# Redesigning a minibinder against an archaeal HEPN domain-containing protein

Target sequence: MEQARVWVDEAKETLEAGAYRSGLMAVYMGYFHAARAVLFRDGLREKSHICIELYLEDYVRRGRLEEEWTLLFHRLRSARHIDQYSFGAPPTEDEVEYAIGHAEVFINRIERLLRETEDERK

Starting binder, 64 residues: SEERERRLERRLRALVAMVRDARPMTEFAREILISIAERLIEAAPGNPEIVRRARELRDYIRSQ

The site on this HEPN domain-containing protein runs from Arg41 to Arg62, with Arg121 alongside. It includes a loop from Gly43 to Glu46, a largely nonpolar patch formed by Cys51, Leu54, Tyr55 and Tyr59, and charged neighbors such as Glu57, Asp58 and Arg61. The binder meets it with two helices and the loop joining them. Every structure and binding outcome here is computed, and none is measured.

## Round 1: I36N/R39F

Bottom line on I36N/R39F: much poorer predicted binding. In the starting design's second helix, Ile36 rests on target Leu54, and Arg39 forms a salt bridge with target Asp58. Asparagine puts a polar amide at a hydrophobic contact, while phenylalanine removes the charge. The variant cannot be placed reliably, so either could be responsible. The starting design remains the running best.

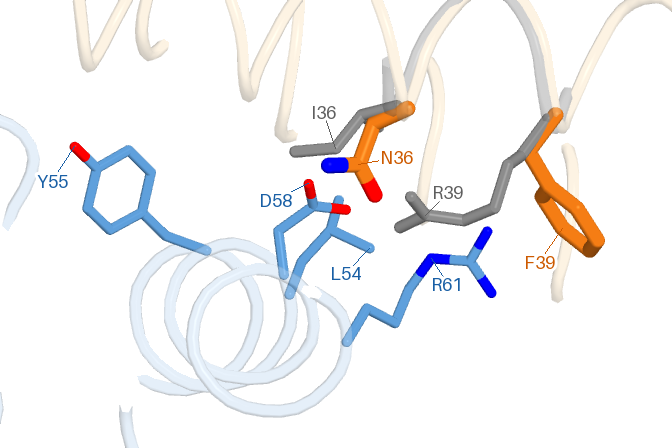
I36N/R39F laid onto the earlier pose, with old side chains gray, new ones orange, and target Leu54, Tyr55, Asp58 and Arg61 blue. Only one of the repeated predictions is pictured each time, with dashes for its possible hydrogen bonds; the text goes by what most predictions agree on, which may be fewer bonds.

## Round 2: F28E/A29G/R39H

F28E/A29G/R39H greatly improves predicted binding. In the second helix, Phe28 lay against target Tyr59 and Arg62; Glu28 instead makes a salt bridge with target Arg121, despite the nearby negative charge of Asp42. Gly29 only grazes target Asp42 and Tyr55, where alanine packed. His39 gives up the bridge to target Asp58 but still touches Arg61, probably with less repulsion.

Binder Thr26 also gains a hydrogen bond to target Asp42, and binder Ile36 reaches target Tyr55. No single replacement can be credited, and all three enter the running best.

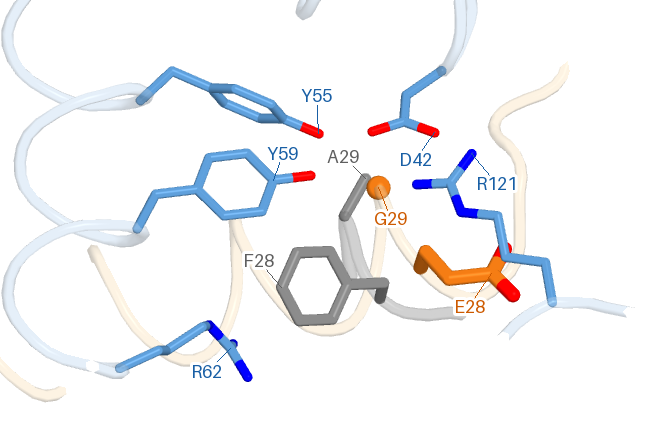
F28E/A29G near target Asp42, Tyr55, Tyr59, Arg62 and Arg121.

## Round 3: D21Q/I41M

D21Q/I41M likely favors complex formation. Asp21, in the first helix, sat close to the like charge of target Glu46. Neutral Gln21 hydrogen bonds to the target backbone at Gly43 and Arg45 and leans on Leu44, although binder Arg23 loses its backbone bond to Gly43. Binder position 41 makes no lasting contact with either side chain, so glutamine is the more plausible contributor. Both replacements are kept.

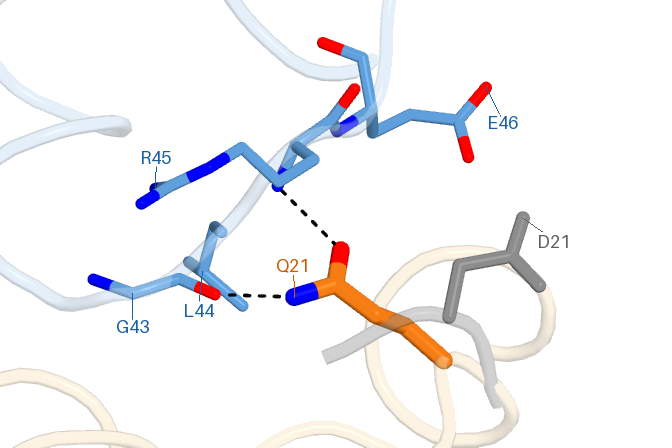
D21Q beside the target loop of Gly43, Leu44, Arg45 and Glu46.

## Round 4: R11V/P24K

One would expect the R11V/P24K variant, compared with the running best, to bind the target far more weakly. Arg11, in the first helix, lies across target Leu54 and pairs with Glu53 and Glu57. Valine has neither the reach nor the charge for this. Binder Pro24 hardly meets the target, making the lost arginine the stronger suspect, but no dependable complex emerges to check. Neither is kept.

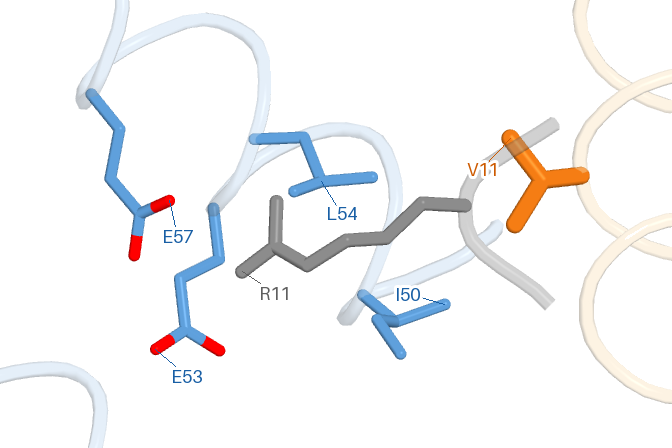
R11V near target Ile50, Glu53, Leu54 and Glu57.

## Round 5: M18L/E28F/I32G

Bottom line on M18L/E28F/I32G: a steep drop in predicted binding. Leu18, in the first helix, trades methionine's contact with target Leu54 for one with Tyr55. Phe28 touches target Arg121 but cannot form a salt bridge. Gly32 leaves empty the space isoleucine filled against target Tyr55, Asp58 and Tyr59, and glycine also tends to destabilize helices. These costs may add up, and the running best stands.

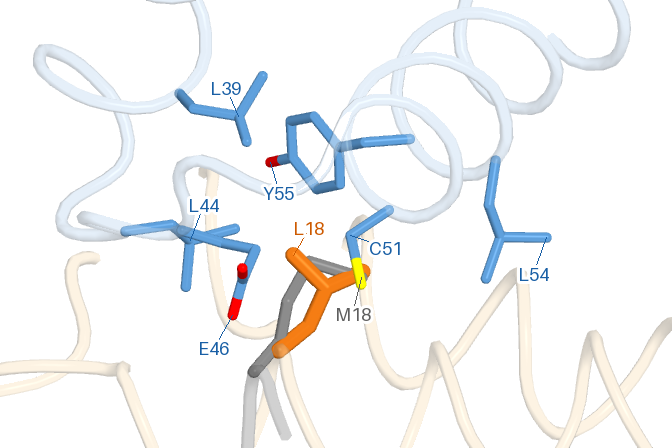
M18L among target Leu44, Glu46, Cys51, Leu54 and Tyr55.

## Round 6: S35D/I36V

S35D/I36V weakens predicted binding. Binder Ser35 hydrogen bonds to target Asp58; aspartate puts a like charge there instead, while gaining a salt bridge to target Arg62. The smaller Val36 keeps target Leu54 and Asp58 but no longer reaches Tyr55. The new bridge apparently does not make up for the repulsion and thinner packing. Both are set aside.

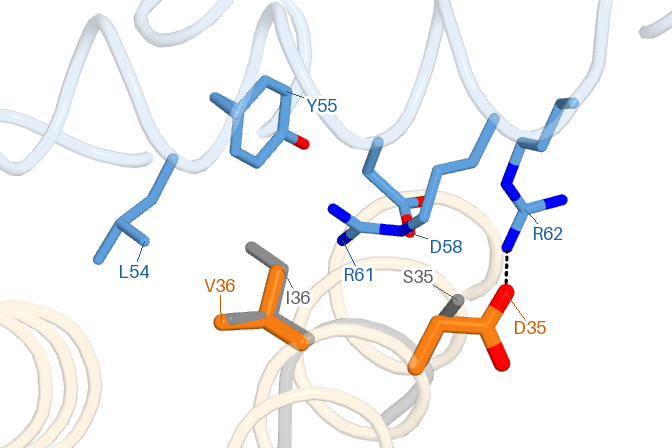
S35D/I36V facing target Leu54, Tyr55, Asp58 and Arg62.

## Round 7: Q21D/E28F

Q21D/E28F likely disfavors complex formation, and strongly. These reversions remove Gln21's hydrogen bonds to the target loop and Glu28's salt bridge to target Arg121, and the model finds no convincing arrangement. The starting design did dock with aspartate and phenylalanine here, so their effect may depend on the other replacements made since. Gln21 and Glu28 stay.

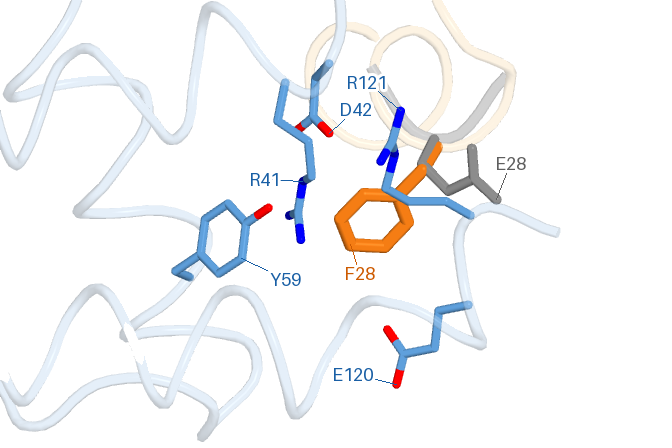
E28F near target Arg41, Asp42, Tyr59 and Arg121.

## Round 8: E9Y/P24R

One would expect the E9Y/P24R variant, compared with the running best, to bind the target more tightly. Binder position 9 has no persistent target contact before or after. Arg24, at the end of the first helix, replaces a marginal proline contact with a like charge near target Arg45, so the direct contacts do not explain the gain.

The effect may be indirect: binder Gln21 now hydrogen bonds to target Glu46, and binder Met18 shifts from Glu46 to the nonpolar Leu44. Both replacements join the running best.

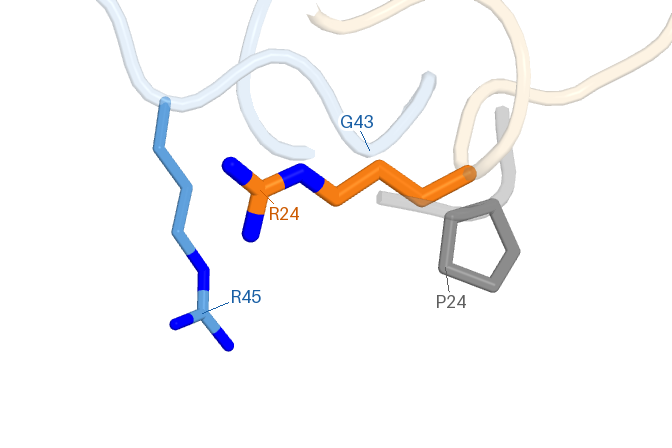
P24R beside target Gly43 and Arg45.

## Round 9: E3Y/R24V/I32L

Bottom line on E3Y/R24V/I32L: far poorer predicted binding. Binder Glu3 has no stable contact to lose, and Val24 undoes the recently added arginine. Leu32 is as hydrophobic as isoleucine but branches differently, which might spoil the fit against target Tyr55, Asp58 and Tyr59. Without a trustworthy pose, the cause stays open. None is carried forward.

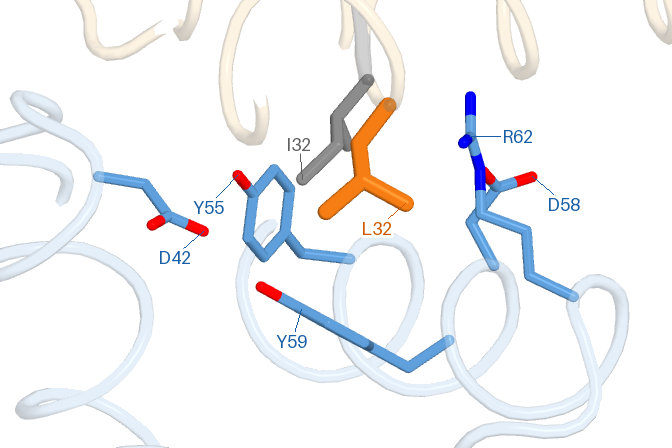
I32L against target Tyr55, Asp58 and Tyr59.

## Round 10: R11L/M18Q

R11L/M18Q sharply weakens predicted binding. Leucine cannot reproduce Arg11's salt bridge to target Glu57. Glutamine roughly matches Met18 in length but brings a polar tip to target Leu44, Cys51 and Leu54. Each plausibly mismatches its part of the surface, though the variant's position is too uncertain to tell. Both are dropped.

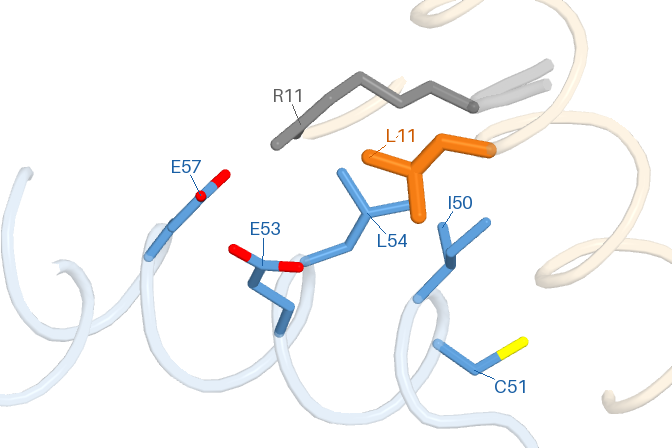
R11L laid onto the earlier pose, near target Cys51, Glu53, Leu54 and Glu57.

## Round 11: R11E/S35D/I36Y

R11E/S35D/I36Y likely disfavors complex formation by a wide margin. Glu11 and Asp35 would face target Glu57 and Asp58, turning a salt bridge and a hydrogen bond into repulsions. Tyr36 would need room for a ring where isoleucine fits against target Leu54 and Tyr55. These are inferences from the old contacts, since no credible complex is modelled. The running best is unchanged.

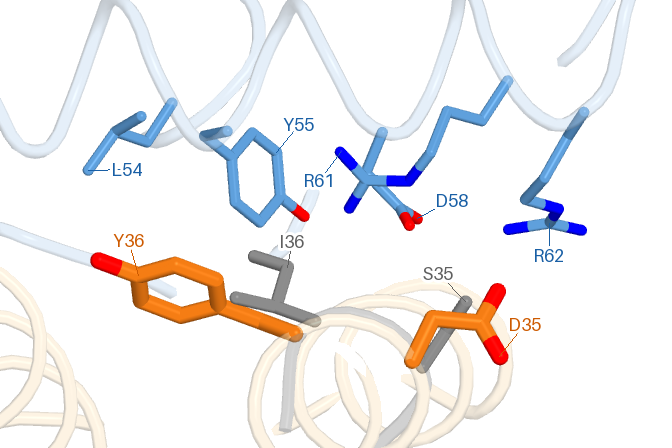
S35D/I36Y near target Leu54, Tyr55, Asp58 and Arg62.

## Round 12: I32Y/H39K

One would expect the I32Y/H39K variant, compared with the running best, to bind the target much more weakly. Tyr32 retains target Tyr55 and Asp58 but loses Tyr59, and Lys39 replaces histidine's packing on target Arg61 with a like charge. The binder shifts, and its Arg11 loses both target Leu54 and Glu57. Bulk or repulsion on the second helix may thus disturb the first. Neither replacement is retained.

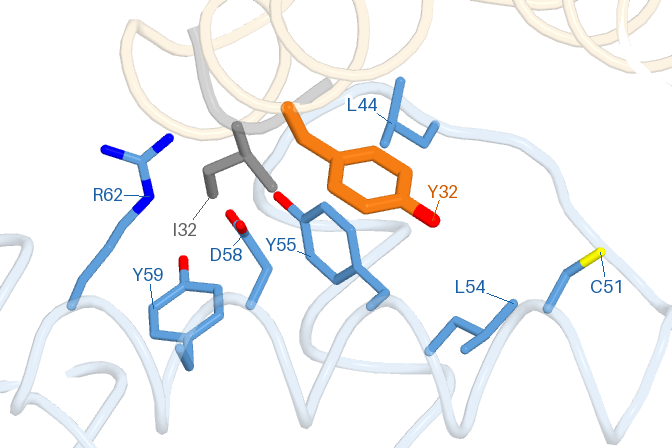
I32Y among target Leu54, Tyr55, Asp58 and Tyr59.

## Round 13: Q21Y/G29L

Bottom line on Q21Y/G29L: a large loss of predicted binding. Tyrosine removes the amide that Gln21 offers to target Glu46 and the Arg45 backbone. Leucine adds bulk where binder Gly29 skims target Asp42 and Tyr55, possibly holding the second helix away. No reliable pose is available to separate these effects, and both are discarded.

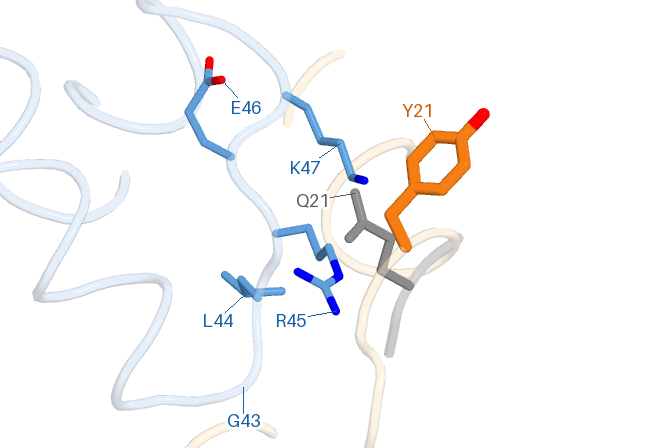
Q21Y beside target Leu44, Arg45 and Glu46.

## Round 14: R10H/M18D

R10H/M18D severely weakens predicted binding. Histidine shortens the side chain with which binder Arg10 reaches target Ile50. Aspartate puts a charge where Met18 nestles among target Leu44, Cys51 and Leu54. Burying a carboxylate is costly, making this the likelier cause, although the variant does not dock convincingly. The running best stands.

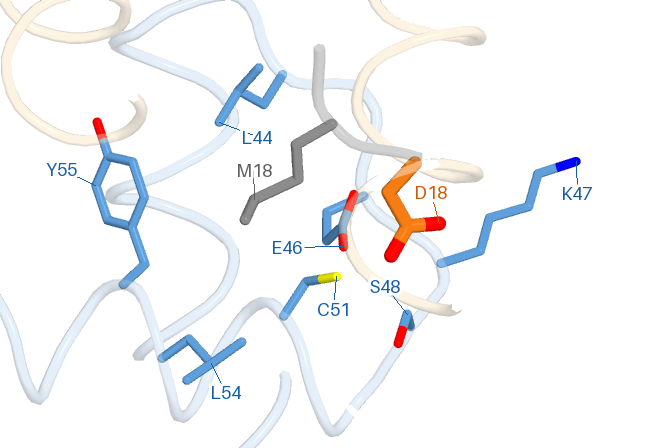
M18D near target Leu44, Glu46, Cys51 and Leu54.

## Round 15: R11Q/Q21A/R24Q

R11Q/Q21A/R24Q likely disfavors complex formation considerably. Gln11 still rests on target Leu54 but loses the salt bridge to Glu57. Ala21 touches target Arg45 and Glu46 without hydrogen bonding, and binder Met18 slips off target Leu44. Gln24 removes the like charge near target Arg45, without rescuing the variant. Packing alone seems a poor substitute for the lost polar bonds. None is adopted.

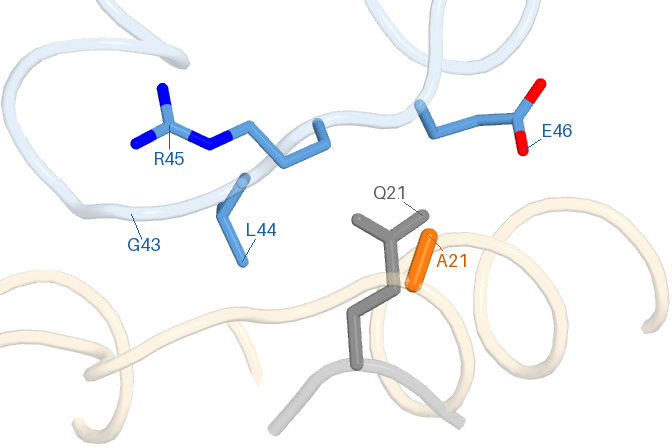
Q21A beside target Gly43, Leu44, Arg45 and Glu46.

## Round 16: R24Q/H39D

One would expect the R24Q/H39D variant, compared with the running best, to bind the target far more weakly. Gln24 again removes a positive charge near target Arg45. Asp39 could in principle pair with target Arg61, where histidine packed, but would also lie near target Asp58. The complex is too uncertain for contacts to explain the result. Neither is kept.

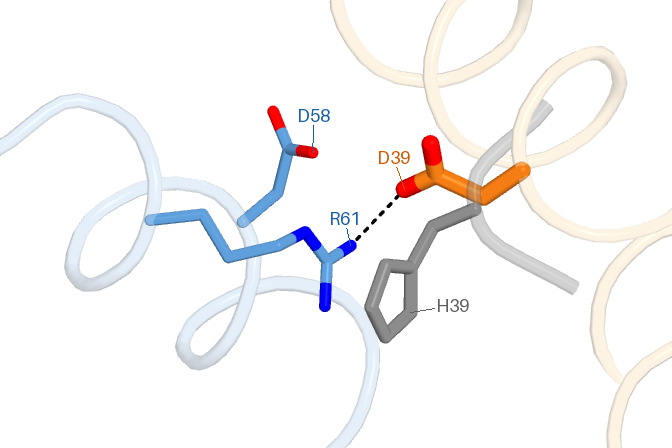
H39D near target Asp58 and Arg61.

## The overall best

The best design comes from round 8 and carries E9Y/D21Q/P24R/F28E/A29G/R39H/I41M. It has a confidently modelled interface and much better predicted binding than the start.

Final sequence: SEERERRLYRRLRALVAMVRQARRMTEEGREILISIAEHLMEAAPGNPEIVRRARELRDYIRSQ

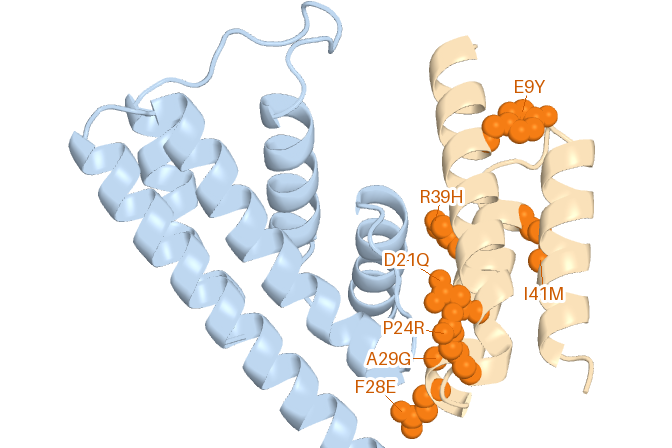
The whole final complex, with the target pale blue, the binder pale orange and side chains that differ from the start as orange spheres.

## What this target wants

The predictions favor a hydrophobic center with well-matched polar edges, though grouped replacements make each preference an inference. Binder Met18, Ile32 and Ile36, supported by Ala14, Met25 and Leu33, cover target Leu44, Cys51, Leu54, Tyr55 and Tyr59. Shape appears to matter: every variant altering position 18, 32 or 36 fares worse, even with similar side chains.

At the edges, the models favor a long positive side chain at binder position 11 for target Glu57, a neutral amide at 21 for the target loop, and hydroxyls at 26 and 35 for target Asp42 and Asp58. They also favor glutamate at 28 beside target Arg121, though only their packing persists in the final model, along with a tiny residue at 29 and histidine at 39 against target Arg61. Tyr9, Arg24 and Met41 accompany gains without a clear direct role.

The predictions argue against polar groups or cavities in the hydrophobic center, bulky residues at binder positions 29, 32 and 36, and acids facing target Glu46, Glu57 or Asp58.